A leucine that follows a proline at the start of a helix offers a small nonpolar foothold among the charged and polar side chains of this site. The target is a bacterial helix-turn-helix transcriptional regulator, and its partner is a 91-residue minibinder.

Target: MTSSNLAALGSRIKALRMAKGLTQAELAEKCGYEPLTVSRFERGAYSPAIDTLAAIAQVLDVPMQDFFSATGTDELVVEKLRHQICDMAYATSDASTLTRALAVLRKNLQGQ

Starting binder: SKEEEKEEAQVEEIEGEDELEDFFEDQADDQLMYIEKHTGKDKKALNIFKSGLKELRKAFKGAKGNKKAQKEVAKELWRLFFKARRIARAQ

Here is the predicted structure of the unmutated complex.
């Protein structure tokens, strides 16, 4: 596994762990590792074995294929954020708030 | 405590300054998340942790190039965490 692929895997493990609200120490305890070992997996310093990934997947209650969706903004995260933005927009009647939010989005899209 | 000593001992295993910095920031982020999650209406534990973390980040950055000093700061982070956790649990 190349260093860039290992870093992507580590970032994905971190994202899924944080989505479940677990610290590295909590994940480590549930999998039988130390927090430093989990930190090394997440930074791409160690290559986790397949049985290690399976254990992490089971603790996080995700299929193993989720580790290989290699972006910090996977489709599920984007869809959840999209729904939250829509909910907030419809919950507010304040035009100045919506105007400011729209301006922020326009600026970020233009800066791409 | 035995838990506190165990977590501090992990810091001594780290041979590289870059890895030490990465682990320090990983733990700082996780510990903040933990204290925020377990702090009730009384923000005492959270305020103590945030204030101490700010000072420890300054000290860690100021100790760049001195791995021994950086390790001592990283151990102080764990001590700060366990102090704040005890306060949060006492509520």
């Amino acid at each position: 596994m190349t260093s860039s692929n290992l870093a992507a895997l580590g970032s994905r493990i971190k994202a899924l762990r944080m989505a479940k609200g677990l610290t590295q120490a909590e994940l480590a305890e549930k999998c039988g590792y130390e927090p430093l070992t989990v930190s090394r997996f997440e930074r791409g310093a160690y290559s986790p074995a397949i049985d290690t990934l399976a254990a992490i997947a089971q603790v996080l209650d995700v299929p193993m294929q989720d580790f290989f969706s290699a972006t910090g903004t996977d489709e599920l995260v984007v869809e959840k954020l999209r729904h939250q933005i829509c909910d907030m927009a419809y919950a507010t009647s304040d035009a100045s708030t919506l105007t400011r939010a729209l301006a922020v989005l326009r600026k970020n899209l233009q800066g791409q | 405590s035995k838990e506190e000593e165990k977590e501090e001992a992990q810091v001594e295993e780290i041979e590289g300054e870059d890895e030490l910095e990465d682990f320090f920031e990983d733990q700082a982020d996780d510990q903040l998340m933990y204290i925020e999650k377990h702090t009730g209406k009384d923000k005492k534990a959270l305020n103590i942790f945030k204030s101490g973390l700010k000072e420890l980040r300054k000290a860690f950055k100021g100790a760049k190039g001195n791995k021994k000093a950086q390790k001592e700061v990283a151990k102080e982070l764990w001590r700060l965490f366990f102090k704040a956790r005890r306060i949060a649990r006492a509520q």

All structures and effects on binding here are computed estimates, untested by experiment. Each candidate is made from, and compared with, the reference, the best design so far. Substitutions always refer to the binder.

## Candidate 1

Q10F replaces a helix 1 glutamine that rests on target P35 and hydrogen-bonds to the backbone of target L36. Predicted affinity falls, and no reliable pose emerges. Phenylalanine cannot make that bond, but its bulk may also matter.

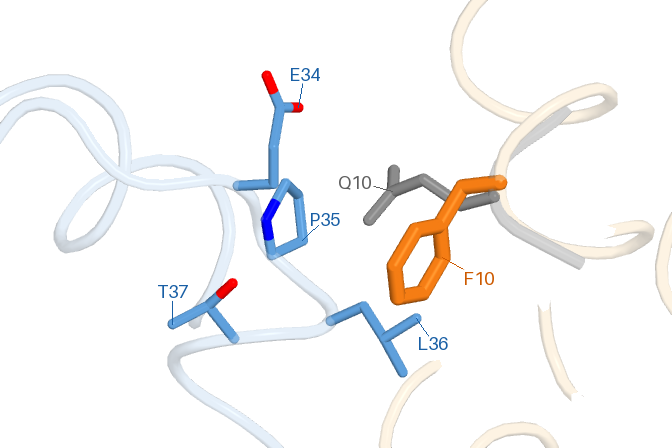
Q10F overlaid on the earlier pose near target P35 and L36, with the old side chain gray, the new one orange and target residues blue. Only one of the repeated predictions is pictured each time, with dashes for its possible hydrogen bonds; the description keeps to bonds found in a majority of the models.

## Candidate 2

F23N removes a helix 2 ring lying against target P35, L36 and S39, while Y34Q changes a residue grazing target T23 and E26. The calculation disfavors the pair. The binding mode is uncertain, and either lost ring could be responsible.

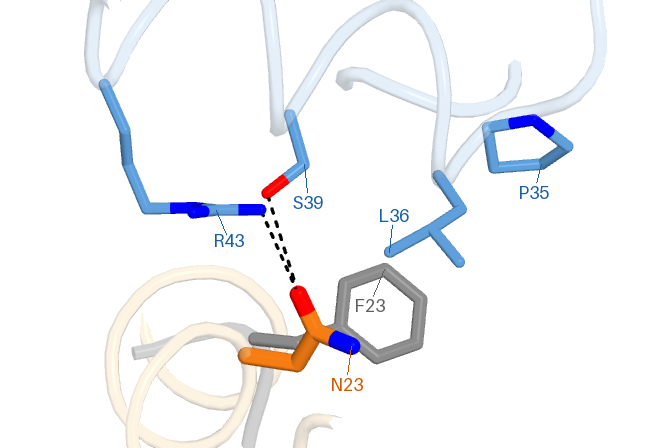
F23N beside target P35, L36, S39 and R43.

## Candidate 3

E19Y alters a loop glutamate paired with target R40 and R43; M33N shortens a helix 2 side chain touching target T23. Together they are expected to reduce affinity. No dependable pose results, perhaps because the arginines lose a countercharge.

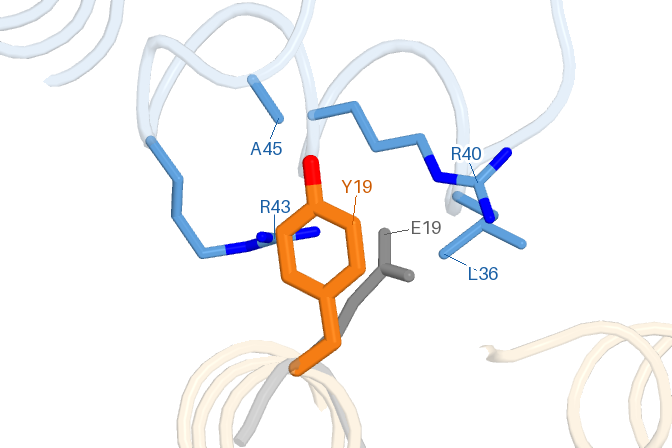
E19Y overlaid on the earlier pose near target R40 and R43.

## Candidate 4

E7R and E19R reverse two charges, one at the edge of target P35, the other paired with target R40 and R43. This is predicted to diminish binding. Repulsion from those arginines is plausible, though the pose is unresolved.

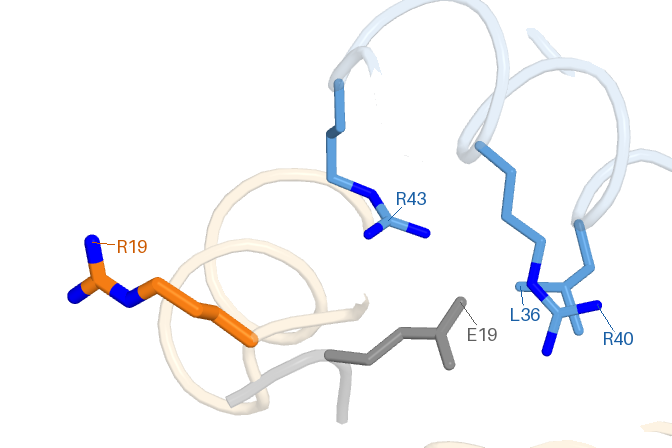
E19R with target L36, R40 and R43.

## Candidate 5

Q10K changes the glutamine at target P35 and L36, and Q27Y replaces a helix 2 hydrogen-bond partner of target Q24. The combination is disfavored by the calculation. Without a trustworthy pose, the effects of added charge and bulk cannot be separated.

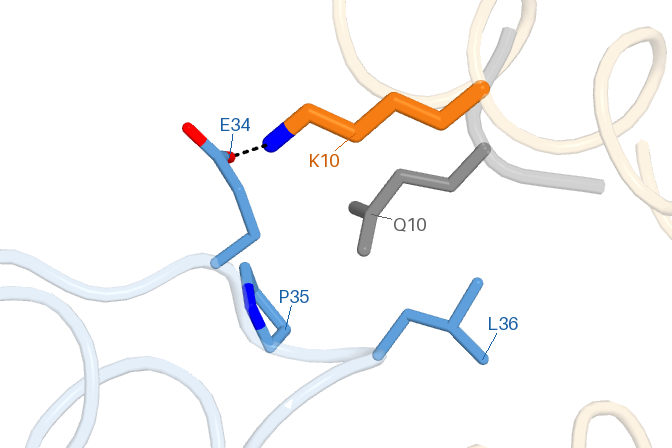
Q10K near target E34, P35 and L36.

## Candidate 6

Q10A and F23L shrink two side chains that both touch target P35 and L36. Predicted affinity is essentially unchanged, so the reference stays. In a shifted pose, both touch target L36, and binder L23 also meets target S39 and R43. New packing on target E34 may offset losses such as the salt bridge to target R17.

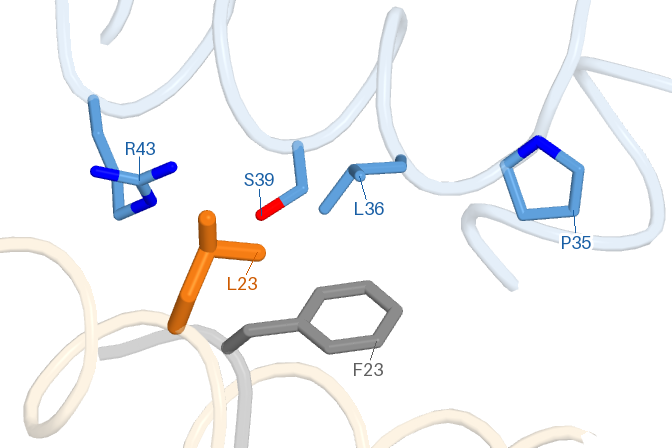
F23L among target P35, L36, S39 and R43.

## Candidate 7

Q10Y again changes the neighbor of target P35 and L36. D30T removes a helix 2 aspartate that pairs with target R17, touches target T23 and bonds to the target Q24 backbone. Predicted affinity drops, with no convincing pose. Threonine cannot form the salt bridge, but tyrosine may share the blame.

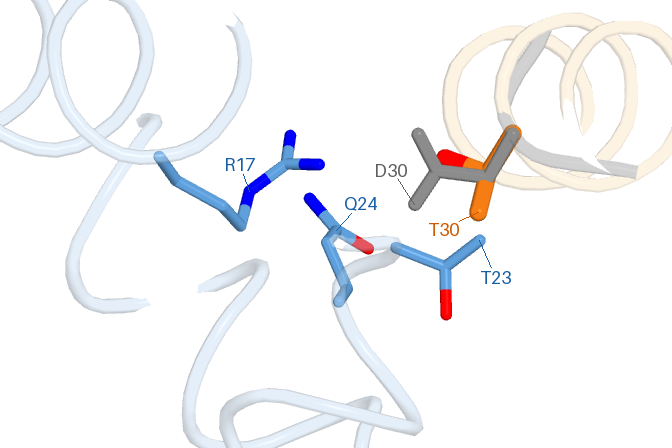
D30T overlaid on the earlier pose near target R17, T23 and Q24.

## Candidate 8

Q10N shortens the amide reaching target L36, and D30L replaces the acid at target R17 and Q24. The pair is expected to reduce affinity. Placement is doubtful; leucine resembles aspartate in shape but offers neither charge nor hydrogen bonds.

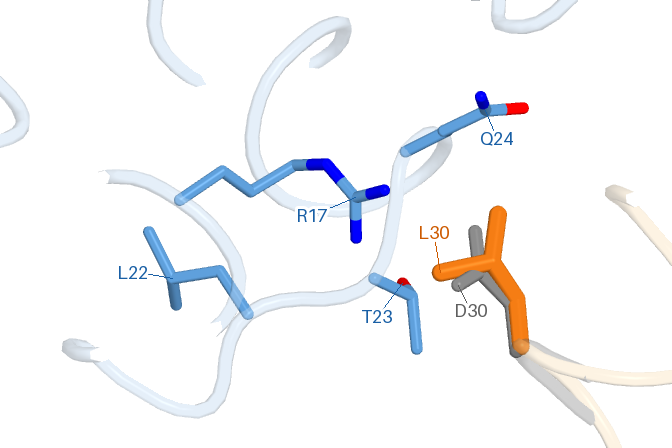
D30L beside target R17, T23 and Q24.

## Candidate 9

F23I alone replaces the ring on target P35, L36 and S39. It is predicted to boost binding and becomes the reference. The isoleucine packs on target L36 and R43, and binder E7 takes over the target L36 backbone bond from binder Q10. A smaller side chain probably lets the binder settle into this shifted pose.

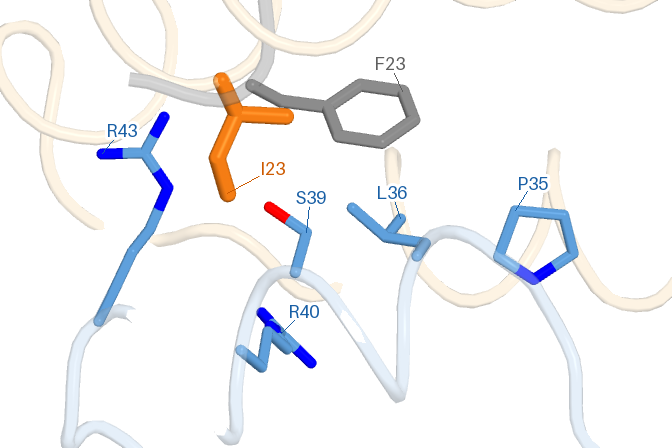
F23I near target L36, S39 and R43.

## Candidate 10

Y34W enlarges a helix 2 tyrosine that now lies across target A25, E26 and E29, hydrogen-bonding to the last. The calculation disfavors it and finds no secure pose. Tryptophan may be too broad, and it lacks the hydroxyl.

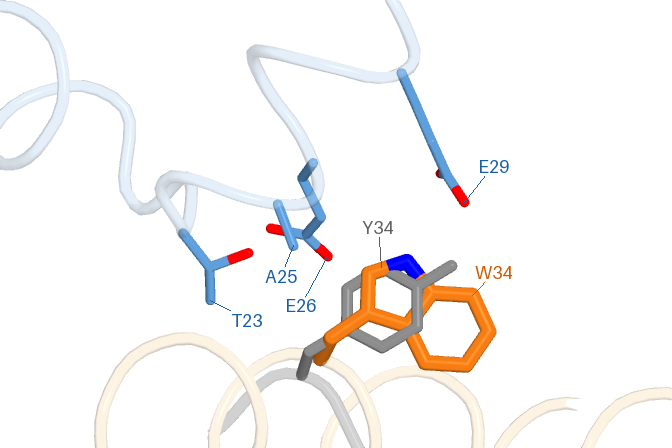
Y34W overlaid on the earlier pose near target A25, E26 and E29.

## Candidate 11

Q10E charges a residue now touching target L36 and bonding to target T37; K44E lies in helix 3, without steady target contact. Predicted affinity falls. Binder E10 gains a salt bridge to target R40, but binder E19 loses its own, as does binder K6 with target E34. The exchange may be a net loss.

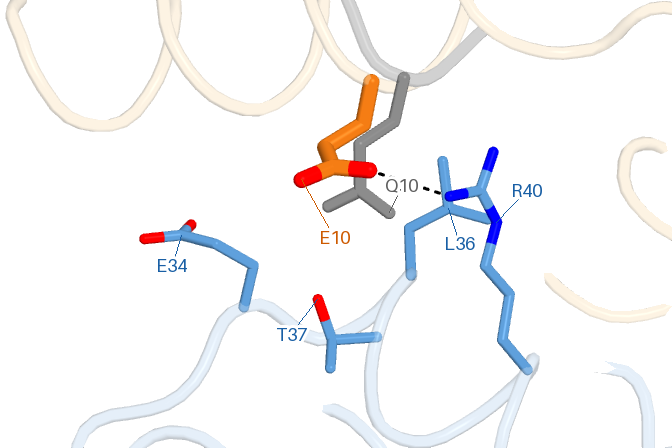
Q10E with target E34, L36, T37 and R40.

## Candidate 12

E17I changes a loop residue with no lasting target contact, and M33R one that skims target T23. The pair is expected to enhance affinity, and both are carried forward. The contacts stay as they were and do not explain the gain.

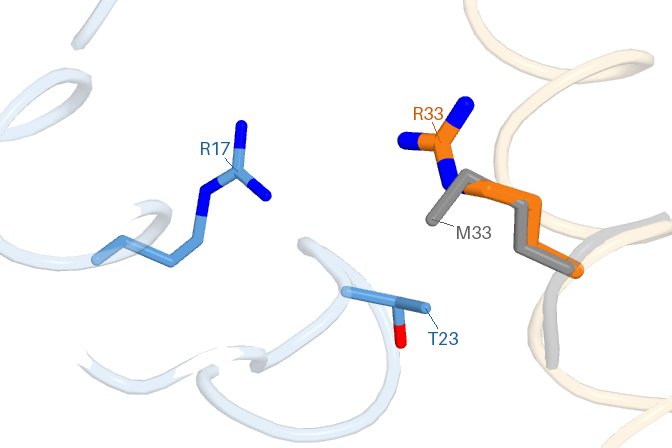
M33R near target R17 and T23.

## Candidate 13

E7F replaces the helix 1 glutamate that touches target E34 and bonds to the target L36 backbone, while R33M restores methionine near target T23. Predicted affinity falls sharply. The new residues pack on target E34, P35 and T23, but that bond disappears, along with polar links to target R43, S39 and E29. Added packing seems poor compensation.

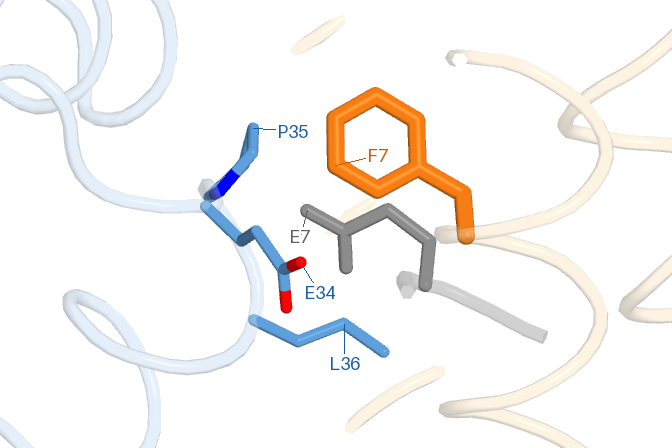
E7F beside target E34, P35 and L36.

## Candidate 14

D30N neutralizes the aspartate now touching target T23 and Q24 and bonding to the backbone of target Q24 and A25. It is strongly disfavored by the calculation, leaving no credible pose. Since size hardly changes, the charge probably matters: a carboxylate suits the free backbone NH groups at a helix's start.

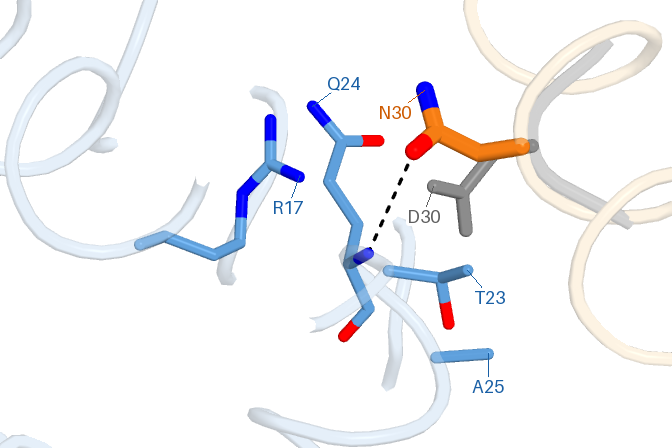
D30N overlooking target R17, T23, Q24 and A25.

## Candidate 15

I23T trims the side chain on target L36 and R43, and F81H changes a helix 4 ring just reaching target A25. Predicted affinity rises, making this the reference. Both new residues make only glancing contacts. Elsewhere, binder I14 regains target L36 and binder D26 pairs with target K14, perhaps outweighing the lost contacts of binder E7.

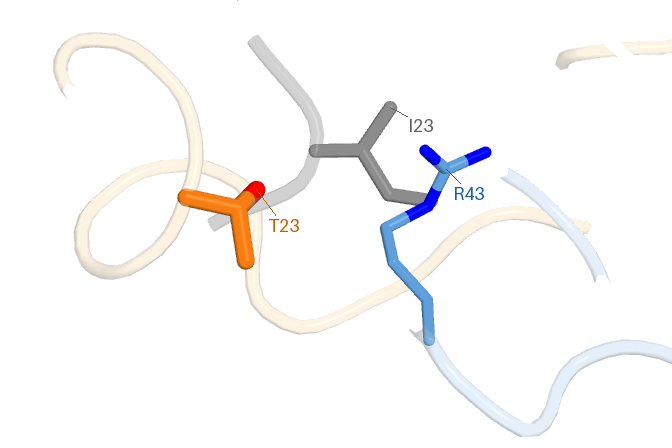
I23T near target R43, with the old binder overlaid on the new pose.

## Candidate 16

Q10L replaces a residue touching target E34, with a backbone bond to target R40. Y34P removes the ring spanning target T23, A25, E26 and E29. The pair is predicted to diminish binding greatly. No firm pose appears; proline likely disturbs helix 2 besides surrendering that surface.

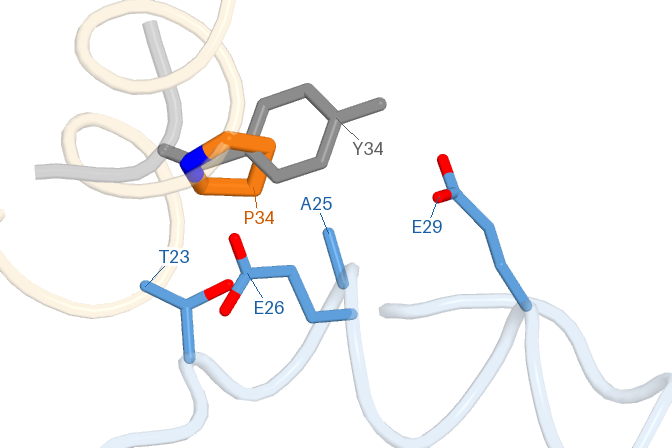
Y34P overlaid on the earlier pose near target T23, A25, E26 and E29.

## Candidate 17

I14P alters the loop contact with target L36, and D26N neutralizes the helix 2 partner of target K14. A large reduction in affinity is expected. The pose is indeterminate, and either a stiffened loop or the missing charge could be the cause.

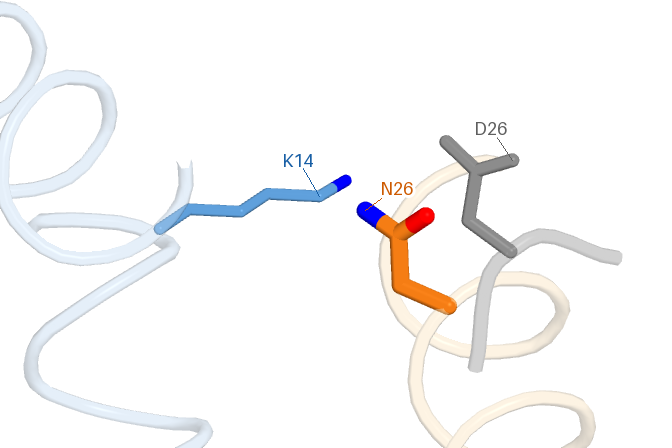
D26N overlaid on the earlier pose near target K14.

## Candidate 18

K37R replaces a helix 2 lysine bonded to the target G21 backbone and paired with target E26; H81F restores the ring at the fringe of target A25 and P35. The calculation favors the pair, which becomes the reference. Arginine keeps both polar links, and phenylalanine now packs on both nonpolar residues. That fuller contact may help, though neither substitution is isolated.

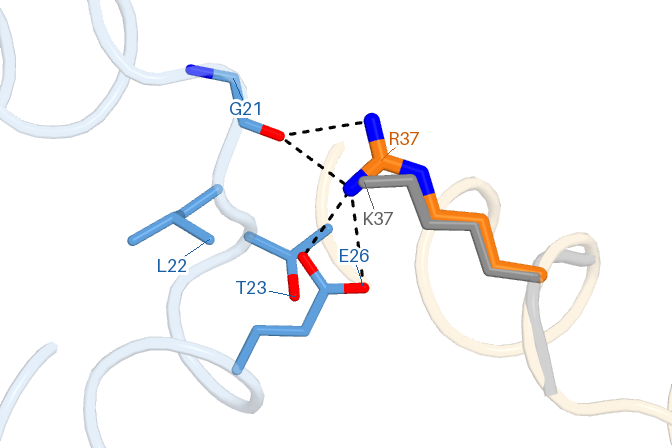
K37R with target G21 and E26.

## Candidate 19

Q10L changes the glutamine against target E34, and Q27Y the one hydrogen-bonded to target Q24 and S39. Predicted affinity drops steeply. Leucine keeps its contact, but tyrosine only brushes target L36 and S39. Binder D26 also loses target K14, suggesting a disrupted polar network.

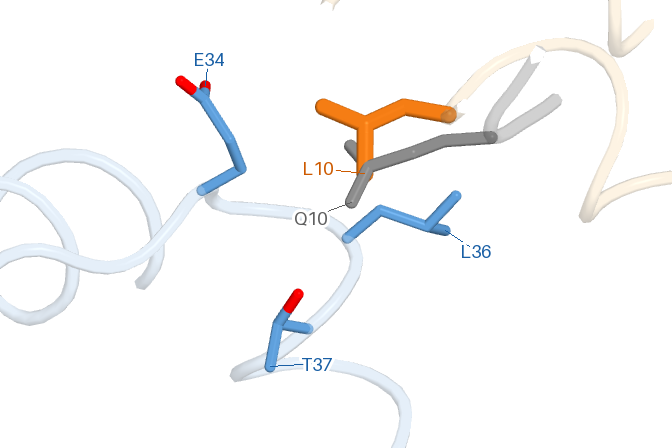
Q10L near target E34, L36 and T37.

## The final design

Candidate 18 is the best overall, carrying E17I, F23T, M33R and K37R. Its modeled interface is confident, and its predicted affinity is far above that of the start.

Final binder: SKEEEKEEAQVEEIEGIDELEDTFEDQADDQLRYIERHTGKDKKALNIFKSGLKELRKAFKGAKGNKKAQKEVAKELWRLFFKARRIARAQ

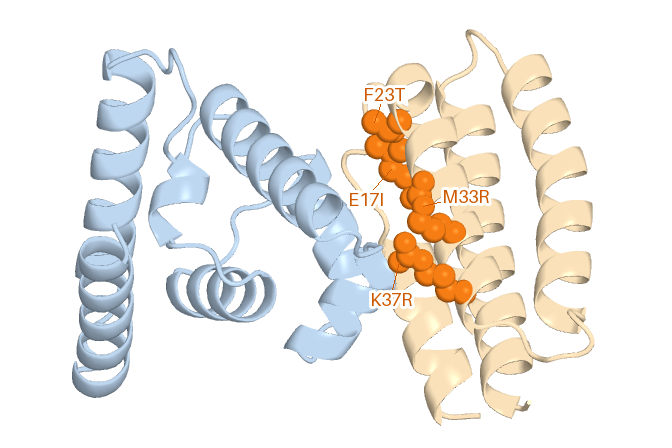
The final complex, with the target pale blue, the binder pale orange and side chains differing from the start as orange spheres.

## What the target wants

The predictions favor an interface carried by helix 2, with acids at binder 26 and 30 facing target K14 and R17 and glutamine at 27 bonding to target Q24 and S39. Binder Y34 covers target T23, A25, E26 and E29, while binder R37 and H38 engage target E26, and binder R85 and R89 pair with target E29. Binder K6 meets target E34.

The nonpolar patch of target A25, P35 and L36 is covered by binder I14, W78, F81 and F82, though several of these contacts are never varied. At binder 23, the calculation prefers a compact, branched side chain to phenylalanine.

The clearest changes to avoid, by these predictions, are neutralizing binder D30, replacing binder Y34 with tryptophan and putting phenylalanine at binder 10. Paired substitutions also caution against prolines at contact positions and against trading polar links for bulk.